# Nanobody design against an O-methyltransferase domain protein

Target, an O-methyltransferase domain-containing protein from Lophotrochozoa (possibly a single domain of it): GVFTGMSAMGIALVLPEDGKLVALDINDDYANIGRPFWKKAGVDKKINFIKGPALESLNKLINDGESGTFDFAFIDADKINYDNYYEACLKLVRSGGIIAIDNTLWDGRVYDPTANDTTTNIIRRLNEKILKDERVYVSLLVIGDGTTLCFKK

Starting nanobody (VHH): EVQLVESGGGLVQPGGSLRLSCAASGSISIIEIMAWYRQAPGKGRELVAGILRDGSTLYADSVKGRFTISRDNAKNTLYLQMNSLRPEDTAVYYCAFLVRRGGLFSASAYWGQGTLVTVSS

Modelled complex:
């Protein structure tokens, strides 16, 4: 059958045996339901799942010497910290690795001139930063509420 | 938003059978996992059985050979056929759907309210 799911488990399945990904989520429901299935598939050791707020956890990984050791990072936690998460993940992910940032179109509000709430402005500013960021190649996927893929140089 | 409603629980004697159903309603996008969990008094919630989107299944060792999970994708309905029931199967049974939230990698969990299964003489 056609492989159609892009999930932490799906990414982990295609990584090498020693591959690693970090996934940030606002809640741990995904991990709580998913982990028995990750274990059955043999990929649970590849997945570092962090429930937001995640900045202390990411900084601990950096301080423990894990910079450049991750193949993939997924950001879908508290939006107010998205810039901090982006910067931390950019340190953690290796050259040639990928940072995926979810909800970057924010129901279209990022290009709605009447949307001036704090969350929209945070996402808007991050989008502008990433577009000009010479540390990455960027691609926006118009799936759901927008996913920005940053390919670390 | 997704709402899940379980049915089919009840009182049954050891060796008996029950069939649980879980019907989903609301705005349902791609369902990644459909699963049954159970919680016995004084214990944590444990996985009983699950179906992945690709149709592959997972069963707890304690229920293999006795329980069968199945689904009807057209109706967004999950089933659990429970045969050869034992007193240790007594629990509140919950269905759970992991449904893709917007974006590529995000998912939300939805839980039913639970249906009580009592296996007793």
């Amino acid at each position: 059958g056609v492989f159609t799911g892009m999930s932490a488990m799906g990414i982990a399945l295609v990584l090498p045996e020693d591959g690693k990904l970090v996934a940030l989520d606002i809640n741990d429901d995904y991990a709580n339901i998913g982990r028995p299935f990750w274990k059955k598939a043999g990929v649970d050791k590849k997945i570092n799942f962090i429930k937001g707020p995640a900045l202390e956890s990411l900084n601990k990984l950096i301080n423990d010497g894990e910079s450049g050791t991750f193949d993939f990072a997924f950001i879908d936690a508290d939006k107010i910290n998205y810039d901090n998460y982006y910067e931390a993940c950019l340190k953690l992910v290796r050259s040639g690795g990928i940072i995926a940032i979810d909800n970057t179109l924010w129901d279209g509000r990022v290009y709605d001139p009447t949307a001036n709430d704090t969350t929209t402005n945070i996402i808007r500013r991050l989008n502008e930063k990433i577009l000009k960021d010479e540390r990455v190649y960027v691609s926006l996927l118009v799936i759901g509420d927008g996913t920005t893929l940053c390919f670390k140089k | 938003e997704v709402q899940l409603v379980e049915s089919g629980g009840g009182l049954v004697q050891p060796g008996g059978s029950l069939r649980l159903s879980c019907a989903a309603s609301g705005s349902i996008s791609i369902i990644e996992i459909m699963a049954w969990y159970r919680q016995a008094p004084g214990k944590g919630r444990e996985l009983v059985a699950g179906i992945l989107r690709d149709g592959s299944t997972l069963y707890a060792d304690s229920v293999k050979g006795r329980f069968t999970i199945s689904r009807d994708n057209a109706k967004n309905t999950l089933y659990l056929q429970m045969n050869s029931l034992r007193p240790e199967d007594t629990a509140v049974y919950y269905c759970a759907f992991l449904v893709r939230r917007g974006g590529l990698f995000s998912a939300s969990a939805y839980w039913g309210q639970g249906t009580l299964v009592t296996v007793s003489s």

Numbering runs sequentially along each chain and follows no antibody scheme. The site has two parts on the target. One is a helical face bearing Tyr30, Ile33, Pro36, Phe37 and Lys40, which the nanobody meets with its framework and all three CDRs. The other, reached by CDR3, is a hydrophobic patch (Met6, Ile11, Phe72, Phe74, Ala100) near the acidic Asp76 and Asp102.

All structures and outcomes here are computer predictions, with nothing measured at the bench. Each trial makes swaps in the incumbent, the best design so far, and is compared with it.

Trial 1. L98V+R101W+L104G, all in CDR3, gives a poorer predicted binder. Arg101 forms salt bridges with target Asp25 and Asp76, whereas the neutral Trp finds no stable partner. Gly104 gives up the leucine's packing on target Met6 and Ile143. These losses probably outweigh Val98 adding target Ile33 to its Tyr30 contact.

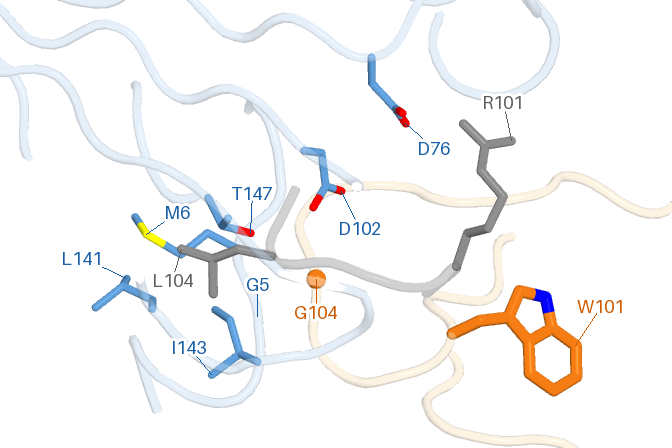
L104G and R101W near target Met6, Asp76 and Ile143, with old side chains gray, new ones orange and target residues blue. Throughout, dashed lines are the polar contacts of just the one model drawn; the text follows the consensus of the predictions, so the two can differ.

Trial 2. R53S+F105Y scores below the incumbent. In CDR2, Arg53 only grazes target Thr4 and Gly5, and Ser loses even that. In CDR3, Tyr105 keeps target Ile11, Phe72, Phe74 and Ala100 but loses Met6, Ser7 and Thr147. A hydroxyl may sit badly among such nonpolar neighbours, though neither swap is tested alone.

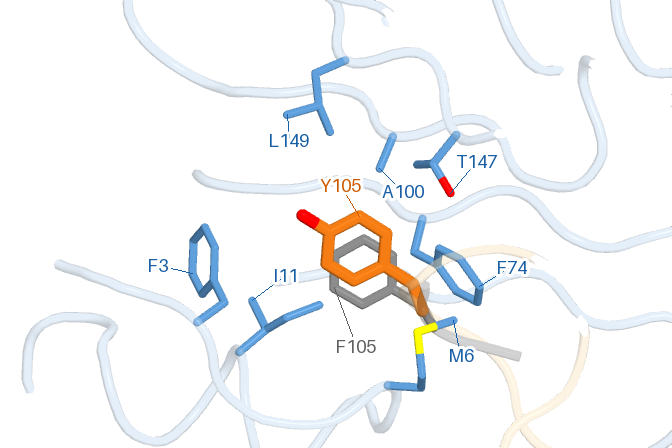
F105Y among target Met6, Ile11, Phe74 and Ala100.

Trial 3. I33F+A96S+L98P scores far below the incumbent, and no reliable binding mode emerges. The original residues all lie against the target's helical face: CDR1 Ile33 on Ile33 and Phe37, CDR3 Ala96 on Ile33, and Leu98 on Tyr30. Extra bulk, a polar group or proline's backbone constraint could each upset that fit.

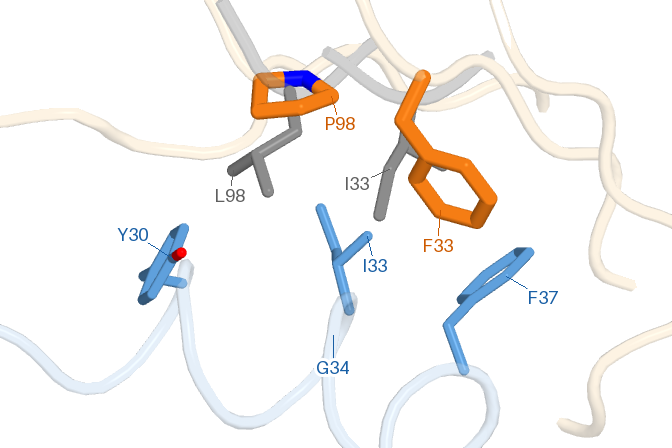
I33F and L98P overlaid on the incumbent's pose, near target Tyr30, Ile33 and Phe37.

Trial 4. G102F makes a poorer predicted binder. This CDR3 glycine skims target Asp102 and Gly144, and the added ring only brushes Gly144. It gains no real packing, and the loop may depend on glycine's flexibility.

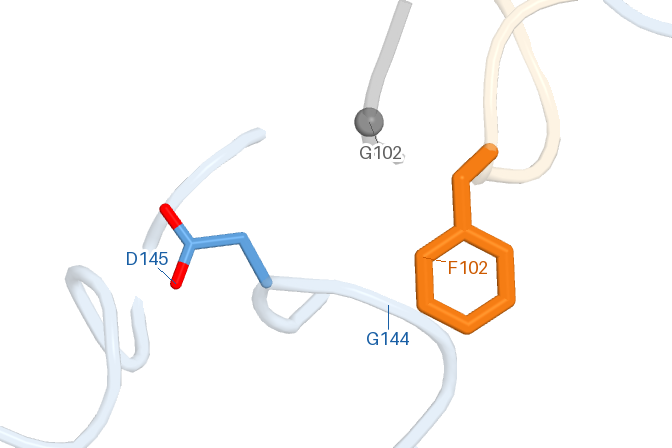
G102F beside target Gly144 and Asp145.

Trial 5. G50N+R100K+F105L is a much poorer predicted binder, with no dependable placement on the target. Before the swaps, CDR2 Gly50 lies lightly against target Phe37 and CDR3 Arg100 against Thr4 to Met6, while Phe105 fills the hydrophobic patch. Leu may be too small for that patch, but the three effects cannot be separated.

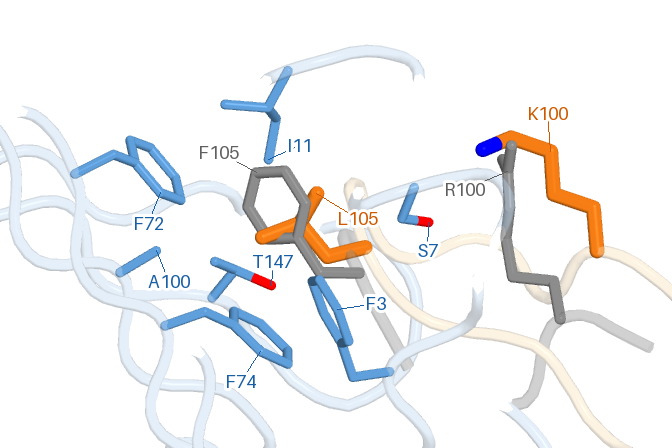
F105L and R100K, with target Ser7, Ile11, Phe72 and Phe74.

Trial 6. A109G scores above the incumbent and replaces it. CDR3 Ala109 packs against target Asp29 and Ile33, which Gly only grazes. The gains lie elsewhere: framework Trp111 hydrogen-bonds to target Asp29, framework Tyr37 packs against target Pro36, and the backbone of binder Ser106 bonds to target Asp102. Removing the methyl plausibly lets the surrounding residues settle better.

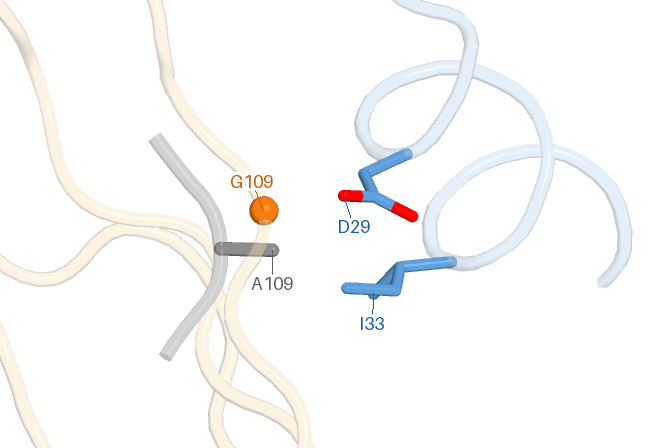
A109G next to target Asp29 and Ile33.

Trial 7. I33V+A107I+G109Y falls far below the incumbent, and the predicted pose is uncertain. Val shortens the CDR1 side chain resting on target Phe37, while Ile enlarges the CDR3 residue against target Tyr30. Tyr109 puts a ring where removing a methyl has just helped, so crowding near target Asp29 and Ile33 is a reasonable suspect.

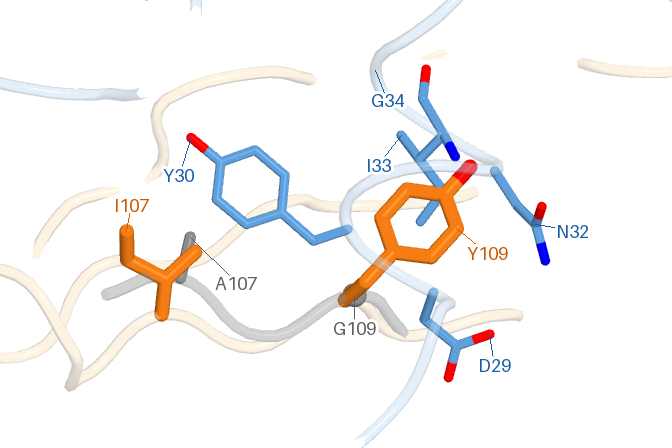
G109Y and A107I overlaid on the incumbent's pose, near target Asp29, Tyr30 and Ile33.

Trial 8. I33P+L58I+G102A is a far poorer predicted binder and cannot be placed with confidence. The swaps alter two residues that cover target Phe37, CDR1 Ile33 and CDR2 Leu58, along with the CDR3 glycine near target Asp102. All three restrict the backbone more, but which one matters is unresolved.

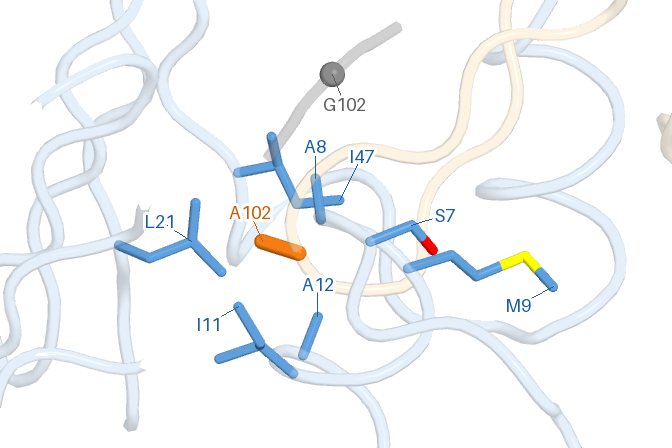
G102A overlaid on the incumbent's pose, with target Ser7, Met9 and Ile11.

Trial 9. L52E+L98V gives a better predicted binder and becomes the incumbent. In CDR2, Glu52 keeps the leucine's contact with target Phe37 and adds a salt bridge to Lys40, which the backbone of binder Thr57 now also bonds. Val98 in CDR3 touches target Ile33 as well as Tyr30. Binder Tyr37 shifts its packing from target Pro36 to Ile33, Leu58 picks up Pro36, and the Ser106 backbone bond is lost. The charge pair is an appealing explanation, but the swaps share the credit.

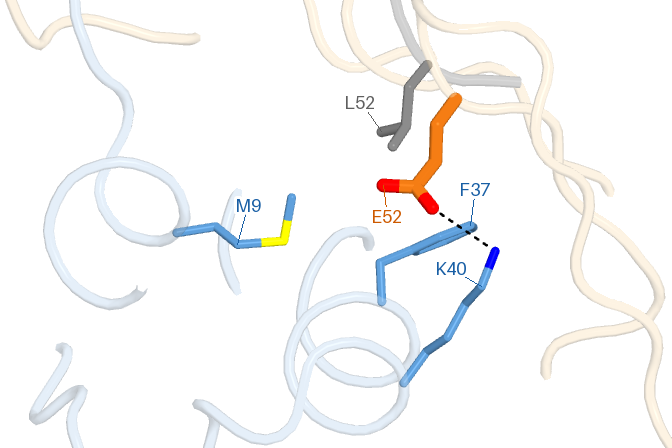
L52E with target Met9, Phe37 and Lys40.

Trial 10. S106D+G109Y, both in CDR3, scores far below the incumbent and yields no trustworthy pose. Ser106 hydrogen-bonds to target Asp76 and Asp102, so an aspartate there would face two like charges. Tyr109 again brings bulk to the spot beside target Asp29 and Ile33. Either could be responsible.

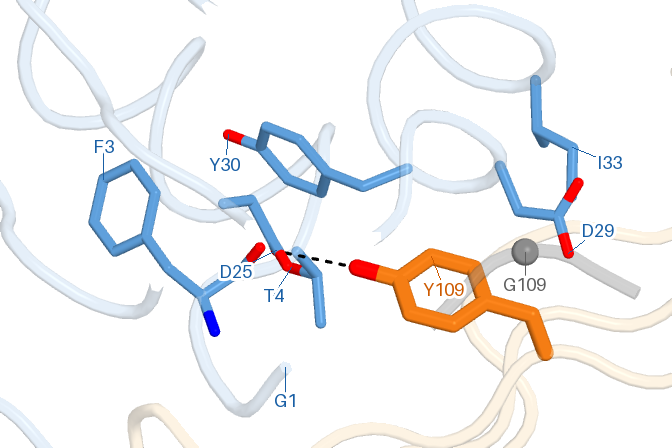
G109Y near target Asp29, Tyr30 and Ile33.

Trial 11. R100P scores about level with the incumbent, which stays. CDR3 Arg100 hydrogen-bonds to the backbone of target Met6, whereas Pro merely brushes Gly5, and binder Leu104 also loses its packing on Gly5. These contacts appear dispensable, or a stiffer loop may offset their loss.

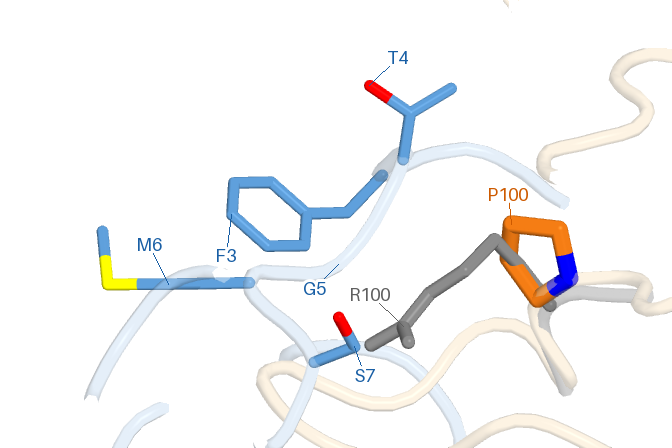
R100P alongside target Thr4, Gly5 and Met6.

Trial 12. I33K+Y110H is a poorer predicted binder. CDR1 Lys33 still packs against target Phe37, and CDR3 His110 grazes target Ile33 as the tyrosine does. However, target Lys40 loses its links to binder Glu52 and Thr57, and target Pro36 its contact with Leu58. The added positive charge may compete for Glu52.

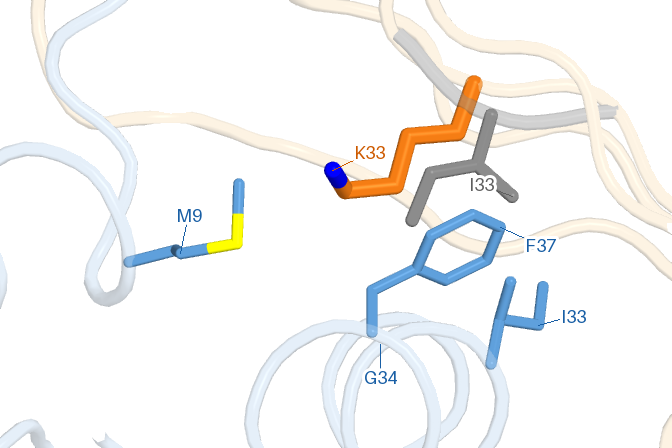
I33K near target Met9, Ile33 and Phe37.

Trial 13. G50N on its own scores far below the incumbent. Like the glycine, this CDR2 asparagine only just reaches target Phe37, but binder Ala35 and Leu47 both lose their packing on that ring, and the salt bridge from Glu52 to target Lys40 breaks. Glycine seems to leave the room Phe37 needs. This swap could also account for trial 5.

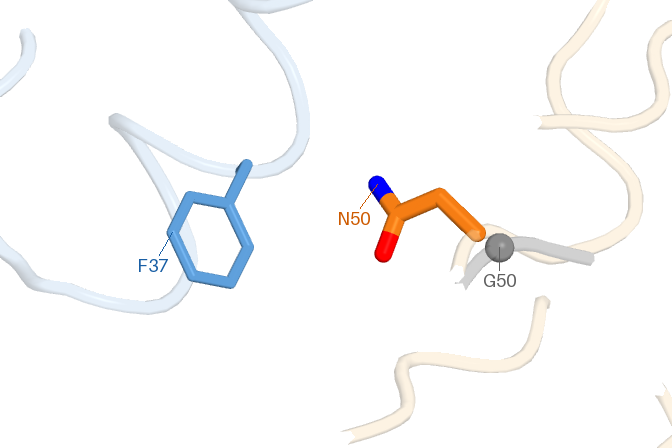
G50N facing target Phe37.

Trial 14. G102H+G103E gives a much poorer predicted binder. Both CDR3 glycines run close to the target loop around Gly144. His102 makes no lasting contact, Glu103 sits marginally against target Gly144 and the like-charged Asp145, and binder Arg101 loses its salt bridge to target Asp76. The new side chains probably displace the loop.

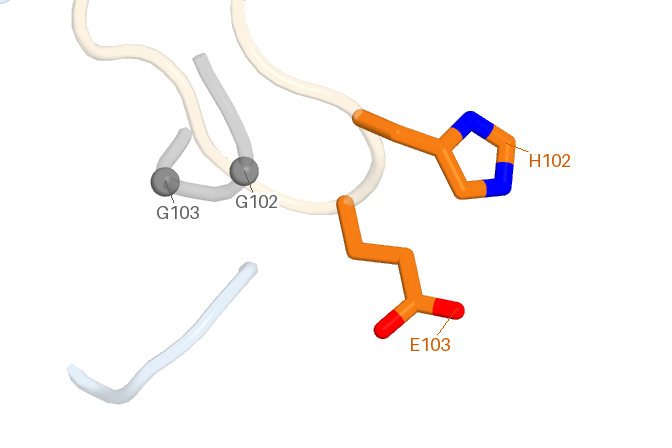
G103E and G102H, with the incumbent overlaid on the variant's pose and no target residue near enough to draw.

Trial 15. F97W+G103R+F105Y, all in CDR3, lands far below the incumbent, without a credible pose. Phe97 has only slight contact with target Ile33. The other swaps add a long side chain beside target Gly144 and a hydroxyl in the hydrophobic patch. Both positions have changed in earlier losing variants, which is suggestive but isolates neither.

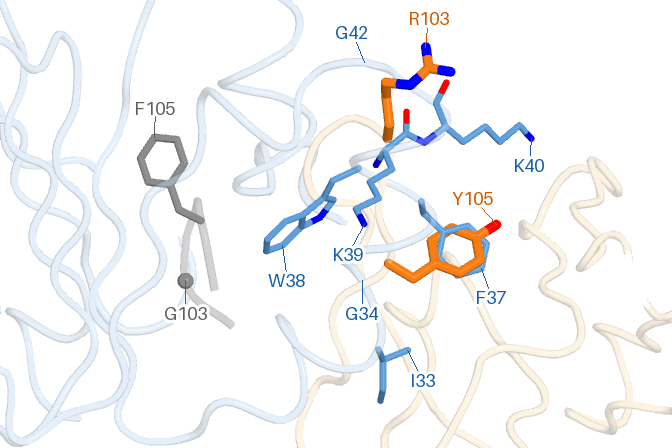
F105Y and G103R overlaid on the incumbent's pose, with target Ile33, Phe37 and Lys40.

Trial 16. A96I+F105M+S106R, again in CDR3, is a far poorer predicted binder, and the pose shifts. Arg106 turns the serine's hydrogen bonds into salt bridges with target Asp76 and Asp102, and Ile96 adds target Phe3 to its Ile33 contact. Yet Met105 keeps only Phe74 from the patch, with a new backbone bond to target Ser7. Binder Arg101 loses Asp76, and Ala35 loses target Phe37. The new charge pairs apparently cannot offset so much disruption.

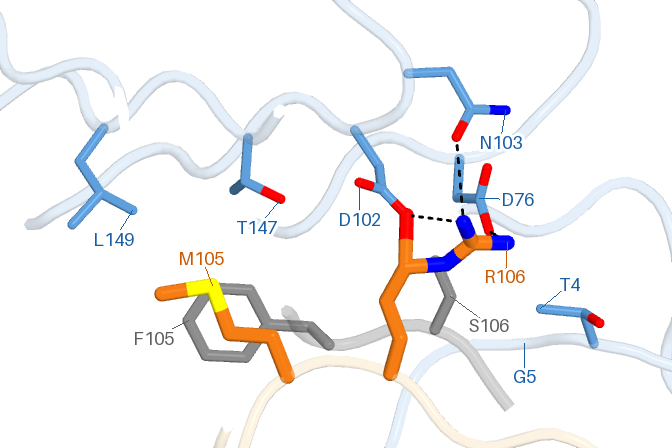
F105M and S106R near target Asp76, Asp102 and Thr147.

Trial 17. T57F+L104Y+A107F scores above the incumbent and takes its place. CDR2 Phe57 keeps the backbone bond to target Lys40 and adds no contact. In CDR3, Tyr104 gives up the leucine's backbone bonds to target Met6 and Thr147, but packs across Gly5, Met6, Leu141 and Ile143. Phe107 keeps target Tyr30 and adds Met6 and Ser7. Broader nonpolar coverage by these two rings is the likeliest explanation, though no swap is isolated.

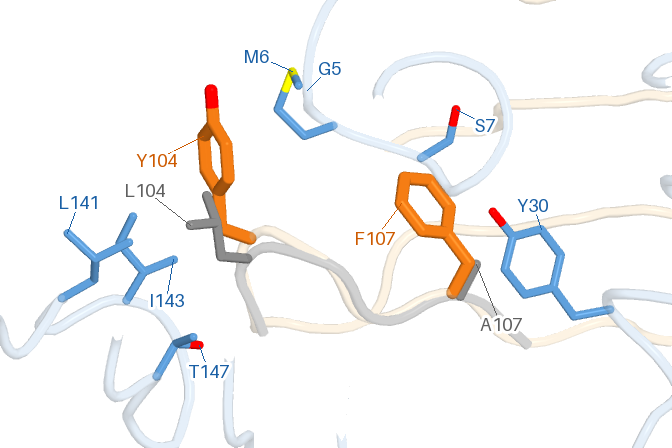
L104Y and A107F against target Met6, Tyr30, Leu141 and Ile143.

Trial 18. E52L+Y104I+F107S makes a poorer predicted binder. Leu52 gains target Met9 but forfeits the Lys40 salt bridge, and the backbone bond from binder Phe57 goes too. Of their target contacts, Ile104 retains only Ile143 and Ser107 only Tyr30. The result supports the charge pair and the two rings as a group.

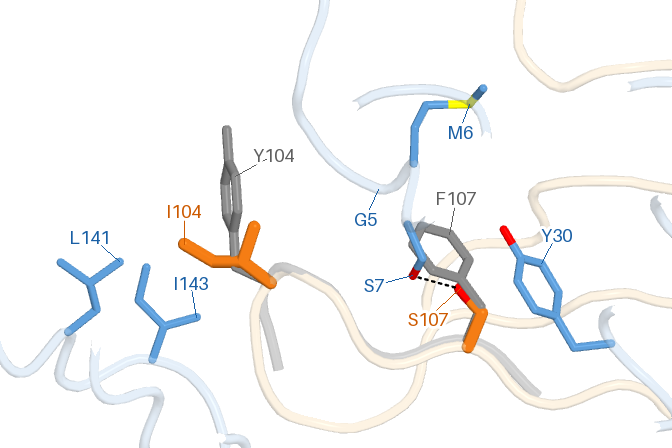
Y104I and F107S near target Met6, Tyr30 and Ile143.

The best design overall comes from trial 17 and carries L52E+T57F+L98V+L104Y+A107F+A109G. It is a far better predicted binder than the start, and its interface is modelled with confidence.

Final nanobody: EVQLVESGGGLVQPGGSLRLSCAASGSISIIEIMAWYRQAPGKGRELVAGIERDGSFLYADSVKGRFTISRDNAKNTLYLQMNSLRPEDTAVYYCAFVVRRGGYFSFSGYWGQGTLVTVSS

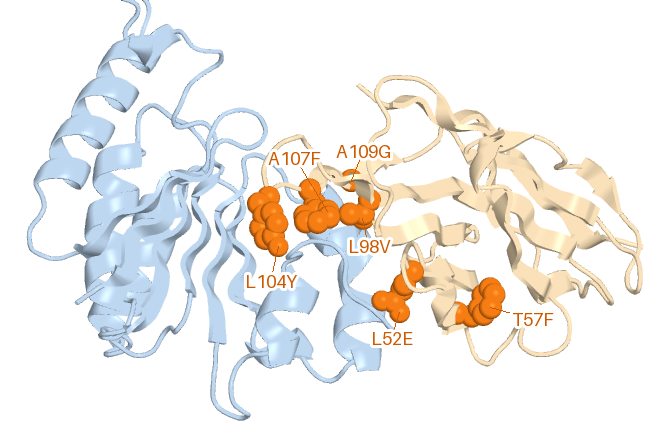
The final complex, with the target pale blue, the binder pale orange and side chains that differ from the start as orange spheres.

In the target's hydrophobic patch, the predictions favor Phe at binder position 105; every variant with Tyr, Leu or Met there scores lower, though always with other swaps. Aromatic residues at binder 104 and 107 extend the coverage over target Met6, Tyr30, Leu141 and Ile143. Near the acidic residues, the favored partners are binder Arg101 for target Asp76 and Ser106 for Asp102.

On the helical face, the predictions favor nonpolar packing from binder Ile33, Ala35, Leu47 and Leu58 around target Phe37, and small nonpolar residues, Ala96 and Val98, against target Ile33. Binder Glu52 pairs with target Lys40, while framework Tyr37 and Trp111 supply hydrogen bonds. Binder position 100 tolerates proline.

The predictions also favor glycine at binder 50, 102 and 109, each backed by a single swap, and less certainly at 103. Avoid bulk at these positions, even where the glycine seems to contribute little, and be wary of acidic side chains at 103 or 106, where they would face the target's aspartates.